The target is a type II RES/Xre toxin-antitoxin system antitoxin from the Telluria group, or possibly one domain of it.

Target sequence: MVAFAGDTGELIHQMRAGTPVRAIAGVAAKLGVSEEKLFELLRLPECNMNSRIVKDDLLSPTEQDRIYRAEKVLEKALAVLEDRDAARTWLRQSNRSIGGEAPLELLDTEVGYELVMDTLGRIEYGVIS

Starting binder: MLTPDEAREMARSMRERYAASVRLSPEDERLADLLVRRLEEALDALPEGDDDGVPDAFHQFLIYTVAFRRRVR

This is the structural model for those sequences.
Amino acid sequence: MVAFAGDTGELIHQMRAGTPVRAIAGVAAKLGVSEEKLFELLRLPECNMNSRIVKDDLLSPTEQDRIYRAEKVLEKALAVLEDRDAARTWLRQSNRSIGGEAPLELLDTEVGYELVMDTLGRIEYGVIS
Amino acid sequence: MLTPDEAREMARSMRERYAASVRLSPEDERLADLLVRRLEEALDALPEGDDDGVPDAFHQFLIYTVAFRRRVR
Repeated sequence: MVAFAGDTGELIHQMRAGTPVRAIAGVAAKLGVSEEKLFELLRLPECNMNSRIVKDDLLSPTEQDRIYRAEKVLEKALAVLEDRDAARTWLRQSNRSIGGEAPLELLDTEVGYELVMDTLGRIEYGVIS
Repeated sequence: MLTPDEAREMARSMRERYAASVRLSPEDERLADLLVRRLEEALDALPEGDDDGVPDAFHQFLIYTVAFRRRVR
């Protein structure tokens, strides 16, 4: 299941209604990581995920925001690198060009998210700084 | 953590996938092979235990690969 889909108006409505915890499995699969690794990378507390899935819990606003950012950076990385394995690997690896952390680890702040997106733009257009 | 062997394998697989999707001139084939070779040389040159250098070398390989693909198109 894709966690976030549709045009902007539908996306805003979906985010306000909440995203079920069970959507994590789909996002983790797209990124090629376990659910536990995904939460670790996104700096989310990894507590009681199996229990939350059984209870059909919603993601917290923090979890939802960081998962949305992860999907957006994956989408951009796929477009720029044009190779699924390269995009997945790039997103998970520490990288001195962006401060020594993995791109997925930078999504806990808006500034970190912007840095990841800016870096992919620089790769796309051949500008390195 | 990405290992040198994983980076080599990834780069070679990316090269082969690209060759399957795009017909390259002999000159461009040599350049594409050179990019993989440059990554392999960079990995071989890393100091023992420099685990952080592997992702950095792979990042540079990706930059050159994207630039190469844009040039070829």

All structures and binding effects described here are predicted by computation, not measured in a laboratory.

Problem: If we introduce D52E/R69F, both in the binder's third helix, should we expect an improvement?

Solution: No, expect a large decline. In the starting design, our first reference, D52 grazes target R96 and R69 hydrogen-bonds to the backbone of target L81. Phenylalanine's side chain cannot make that bond, but the variant has no reliable placement on the target, and this step cannot separate the mutations.

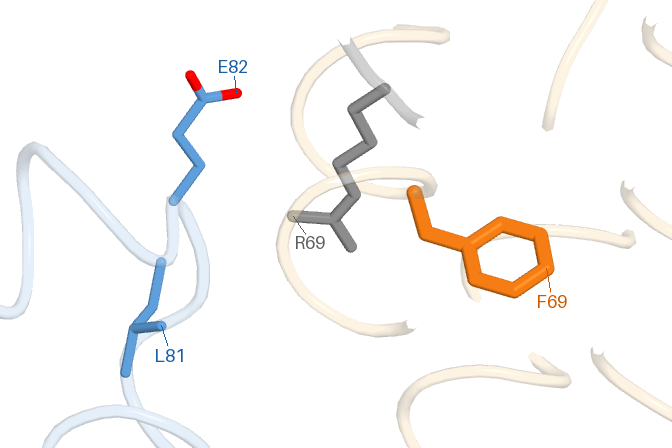
R69F near target L81 and E82, with the variant laid onto the earlier design's pose, the old side chain gray, the new one orange and target residues blue. Dashes in these pictures mark polar contacts in a single prediction; only those that persist from model to model count as bonds in the text.

Problem: Is D56M, in the third helix, favourable for binding?

Solution: It is predicted to be neutral. D56 rests against target R96, forming a salt bridge and a hydrogen bond to its backbone. Methionine keeps only the packing. Elsewhere, binder H59 loses its bond to target S97, while binder V66 gains contact with target E124. D56's polar contacts appear dispensable here.

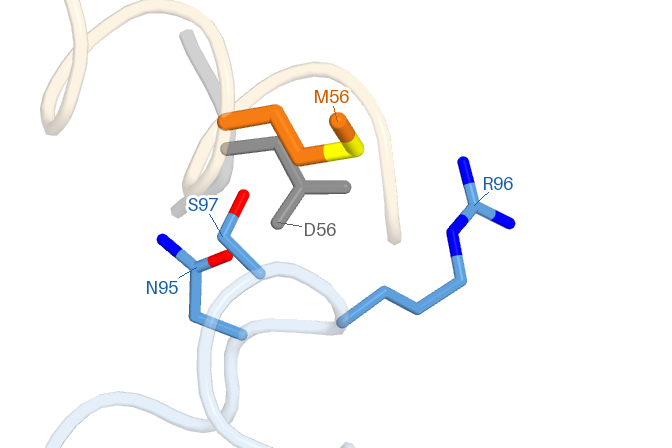
D56M with target N95, R96 and S97.

Problem: What does D56E do to the strength of the complex?

Solution: Nothing notable is predicted. The longer acid keeps the packing and backbone bond with target R96 but loses the salt bridge, again suggesting that this charge pair adds little.

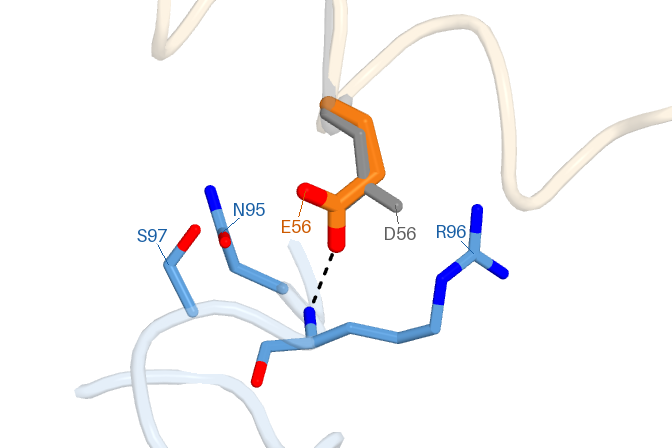
D56E with target N95, R96 and S97.

Problem: Should we expect D52E alone to improve the binder?

Solution: No, expect no meaningful change. Either acid only brushes target R96. This points to R69F, alone or in combination, as the likely trouble in step 1.

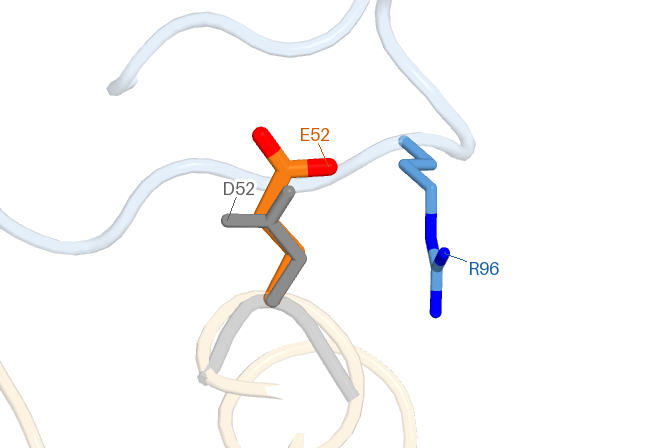
D52E with target R96.

Problem: Does I63T, midway along the third helix, favour binding?

Solution: The prediction is neither favourable nor harmful. I63 lies against target I128, whereas the smaller, polar threonine just skims target I123. Binder V66 gains contact with target E124. Either that compensates or the hydrophobic contact with I128 matters little.

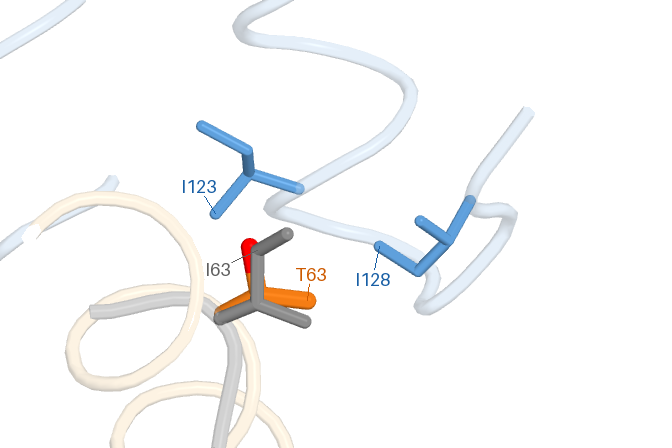
I63T with target I123 and I128.

Problem: How does L2V, in the binder's N-terminal loop, affect the complex?

Solution: It is predicted to weaken it. L2 nestles against target T89 and Q93 and makes a backbone hydrogen bond to Q93. Valine keeps only the packing with Q93. It is hydrophobic too, but probably too short to span both residues and hold the loop in place.

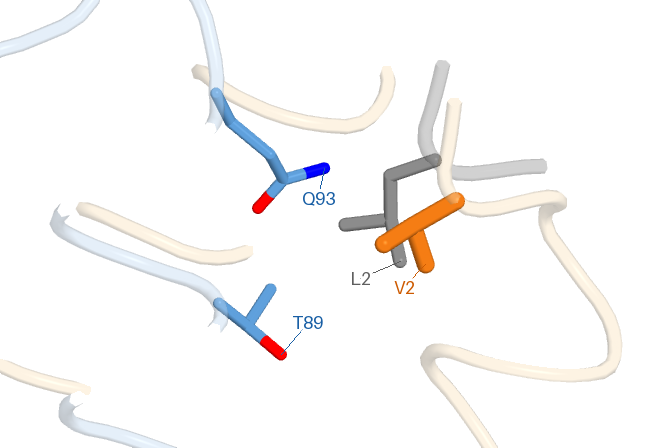
L2V with target T89 and Q93.

Problem: If we introduce R69H/R70Y, late in the third helix, should the binder improve?

Solution: No, expect a large decline. R69 and R70 hydrogen-bond to the backbone of target L81 and E124, respectively. Arginine's long, flexible side chain suits such bonds, and rings may be poor substitutes. The variant cannot be placed with confidence, however, and neither mutation is tested alone.

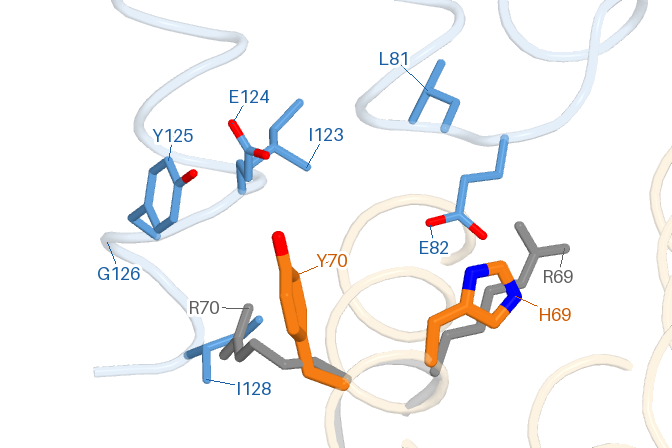
R69H/R70Y with target L81, E82, I123, E124, Y125, G126 and I128.

Problem: Is P55N, early in the third helix, a favourable change?

Solution: Yes, it is predicted to be favourable. P55 sits against target Q93, while asparagine hydrogen-bonds to the backbone of target S94. An amide suits a loop with available backbone groups, and proline cannot donate a hydrogen bond, which may explain the gain.

Other contacts shift too. Binder D52 settles against target R96, and binder R69 bonds to the backbone of target E82. Binder D56 keeps only its salt bridge with R96, and binder H59 releases target S97. The P55N design becomes the reference.

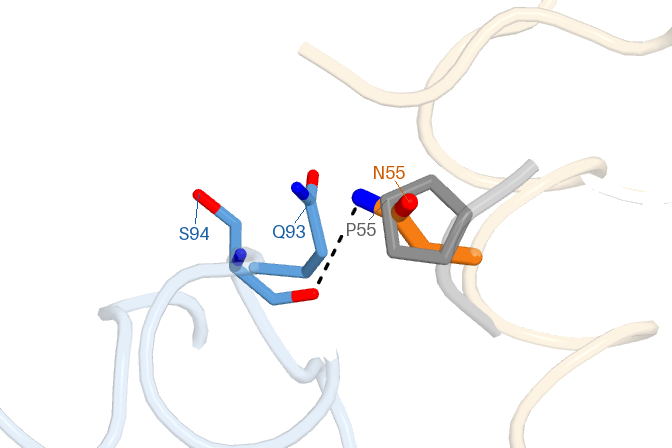
P55N with target Q93 and S94.

Problem: What does V66A, in the third helix, do to the complex?

Solution: The prediction is a weaker complex. V66 fills a hydrophobic patch formed by target V80, L81 and I123. Alanine only grazes V80 and I123, probably leaving the patch underfilled. A new bond from binder R70 to the backbone of I123 does not appear to compensate.

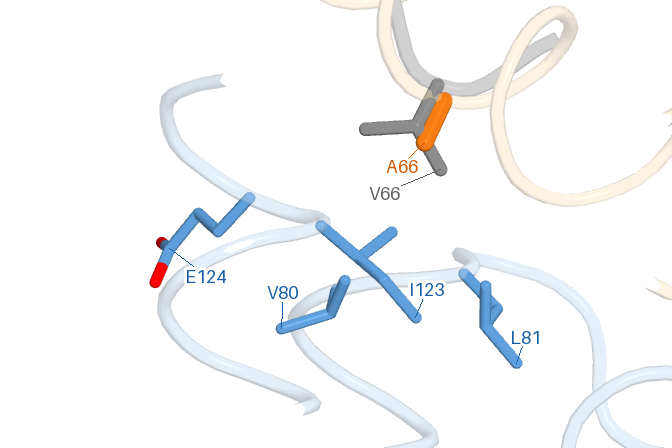
V66A with target V80, L81, I123 and E124.

Problem: Should we expect D52W/R70E to improve the binder?

Solution: No, expect a decline. Tryptophan extends position 52's contact from target R96 to S94 and G100, and binder D56 regains packing with R96. E70, however, loses arginine's bond to the backbone of target E124 and puts a negative charge near target E82. Repulsion is a plausible cause, though neither mutation is isolated.

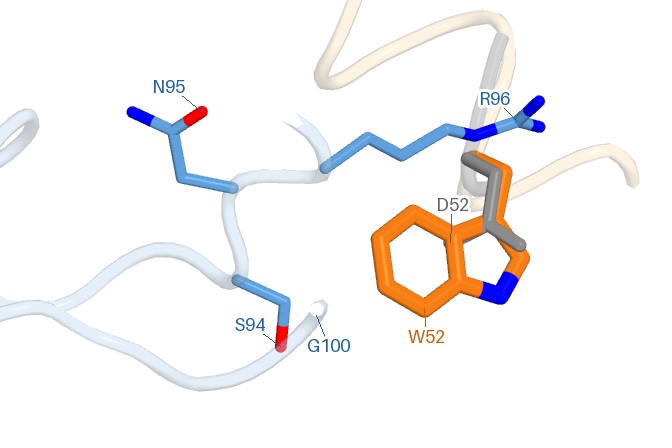
D52W with target S94, N95, R96 and G100.

Problem: Is R73Y, at the binder's C-terminus, good for binding?

Solution: No, it is predicted to be unfavourable. In the reference, R73 forms a salt bridge with target E82. Tyrosine offers an uncharged hydrogen bond instead, and binder R69 loses its bond to E82's backbone. This acidic spot seems to prefer a positive partner.

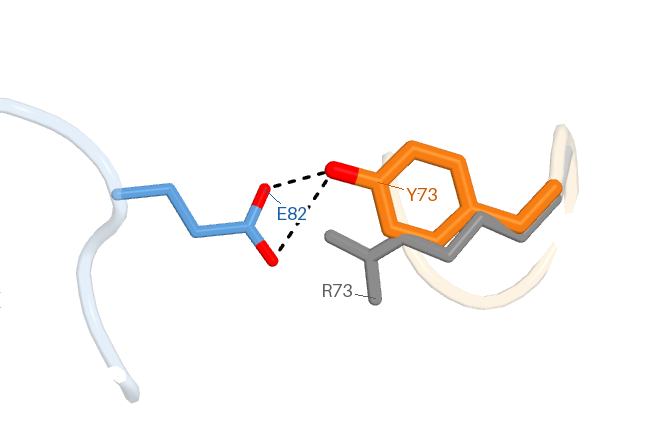
R73Y with target E82.

Problem: What effect does M10N, in the first helix, have on the complex?

Solution: It is predicted to weaken it greatly. M10 lies across target D85 and T89. Asparagine still touches D85 but trades packing against T89 for a hydrogen bond, and binder R69 loses its bond to target E82. The same amide that helps at position 55 probably cannot replace a long, nonpolar side chain covering this helix surface.

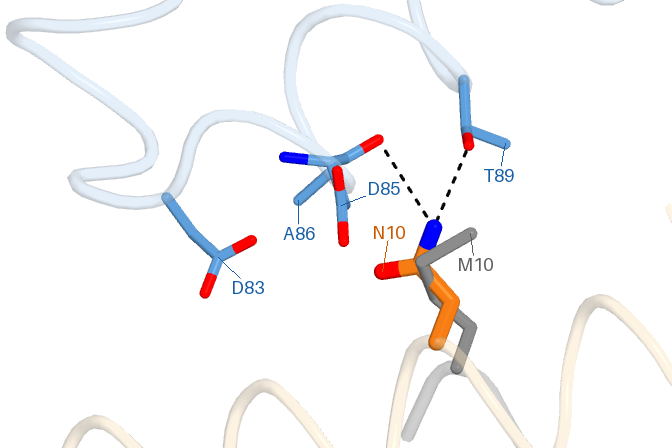
M10N with target D83, D85, A86 and T89.

Problem: If we introduce D56I/R73Y, should we expect a better binder?

Solution: No, expect a large decline. The mutations remove the charges that pair with target R96 and E82, and no dependable binding arrangement emerges. R73Y alone costs less, so D56I probably adds to the damage. Since methionine was tolerated at 56 in the earlier reference, isoleucine's branched shape or the combined loss may matter more than the charge at 56 alone.

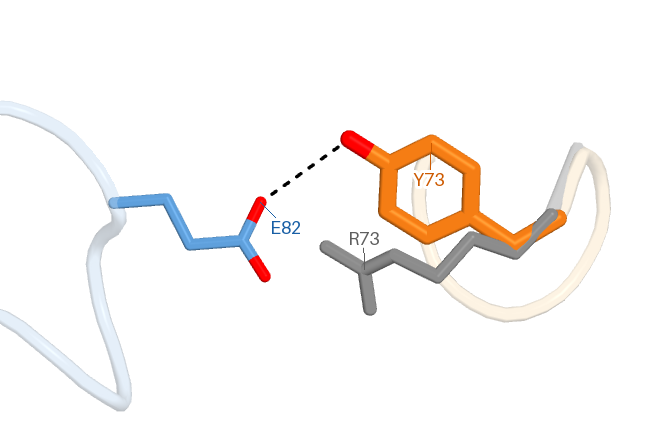
R73Y with target E82.

Problem: Is D52E favourable now that the reference carries N55?

Solution: It is predicted to be neutral. Glutamate keeps aspartate's packing against target R96 and adds a salt bridge. Binder R70 gains contact with target Y125, while binder R69 loses its bond to target E82. An exposed salt bridge often gains little over contact with water, which may be the case here.

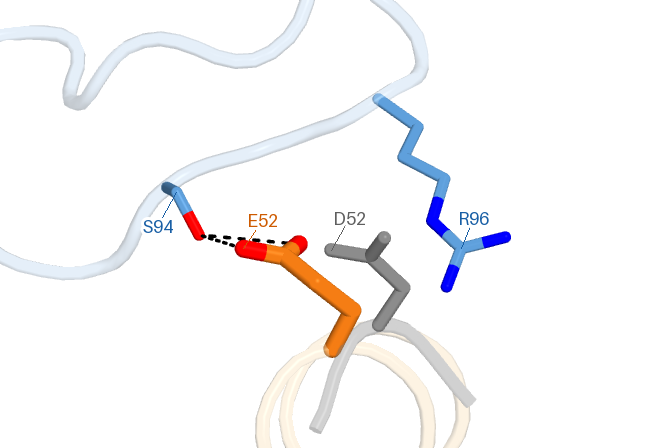
D52E with target S94 and R96.

Problem: What does M1S/R17K, at the N-terminus and in the first helix, do to the complex?

Solution: It is predicted to strengthen it. Position 1 only brushes target Q93, before and after. R17 forms salt bridges with target D83 and D85, and lysine retains the one with D83. Binder H59 regains its bond to target S97, while binder R69 loses its bond to target E82. These contacts do not clearly explain the gain, and neither mutation can be credited alone. This design, which keeps P55N, becomes the reference.

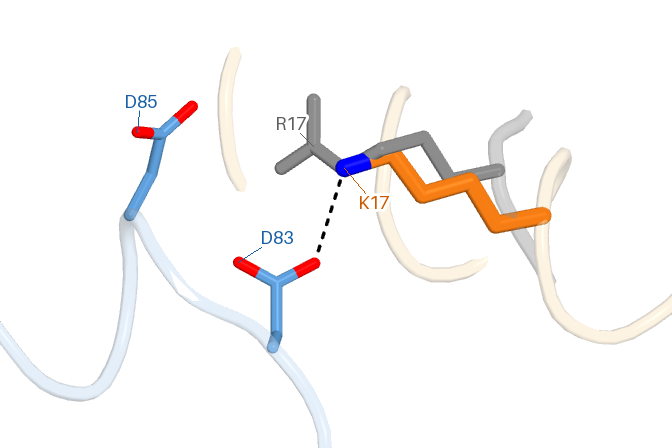
R17K with target D83 and D85.

Problem: Should E9D, in the first helix, improve the binder?

Solution: No, expect little change. Neither acid makes lasting contact with the target, and the charge stays the same.

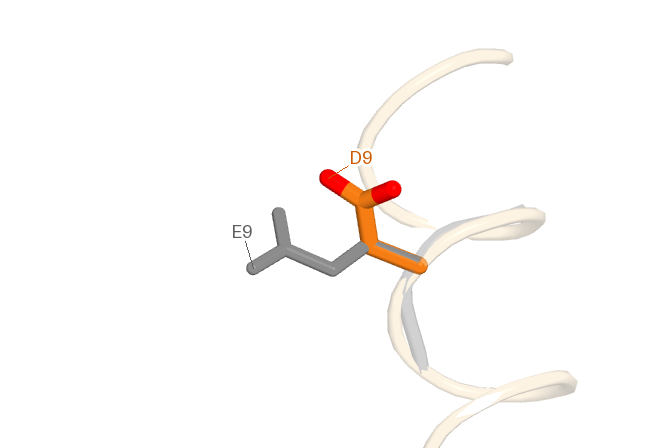
E9D, with no target residue close enough to be drawn.

Problem: Is E29Q/A42T, in the second helix, favourable for binding?

Solution: The pair is predicted to be neutral. Neither position engages the target consistently, before or after, which probably explains the tolerance.

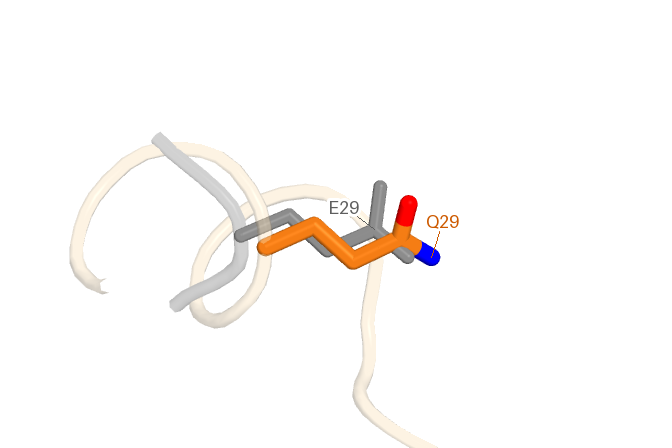
E29Q, with no target residue close enough to be drawn.

Problem: How does L2S/D52W change the strength of the complex?

Solution: It is predicted to weaken it. Serine gives up leucine's packing and backbone bond, only skimming target Q93, and binder M10 and F58 both lose contact with target T89. Tryptophan spreads beyond target R96 to S94, N95 and G100. Binder K17, N55 and H59 also gain interactions with target D85, Q93 and I123, respectively. The loss around T89 echoes L2V and may outweigh these gains, but D52W is never tested alone and could share the blame.

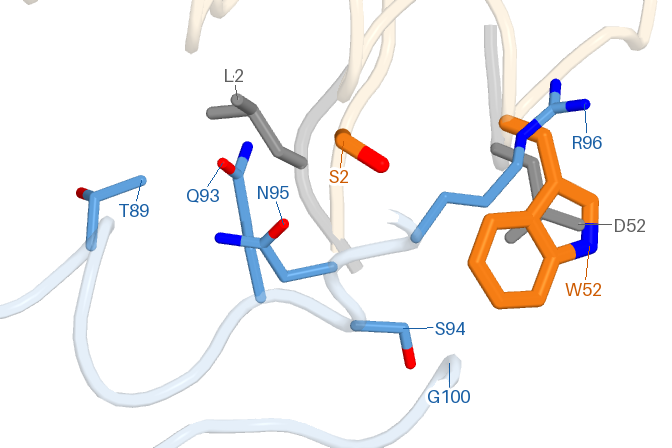
L2S/D52W with target T89, Q93, S94, N95, R96 and G100.

The best design overall carries M1S/R17K/P55N. It is predicted to bind better than the start, with a confidently modelled interface.

Final binder: SLTPDEAREMARSMREKYAASVRLSPEDERLADLLVRRLEEALDALPEGDDDGVNDAFHQFLIYTVAFRRRVR

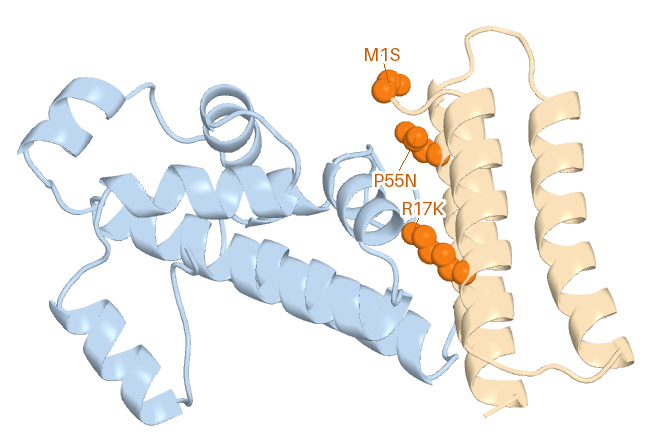
The whole final complex, with the target pale blue, the binder pale orange and side chains that differ from the start as orange spheres.

For this target, the predictions favour well-fitted nonpolar side chains at binder positions 2, 10 and 66: leucine against target T89 and Q93, methionine across D85 and T89, and valine in the V80, L81 and I123 patch. Binder M14, F58, H59 and L62 complete the modelled interface around target A86, T89, W90 and L81, though they are never mutated.

Around this core, the predictions favour asparagine at binder position 55 for the backbone of target S94, and a positive charge at 73 for target E82. Lysine at 17 suits target D83, although its benefit is seen only with M1S. Binder R69 and R70, which reach the target's backbone, seem worth keeping on the evidence of paired mutations. Binder positions 52, 56 and 63 tolerate some substitutions, and salt bridges to target R96 show little predicted benefit by themselves.

The changes to avoid are shorter side chains at binder positions 2 and 66, a short polar one at 10, loss of the charge at 73 and, less certainly, rings at 69 and 70 or an acid near target E82.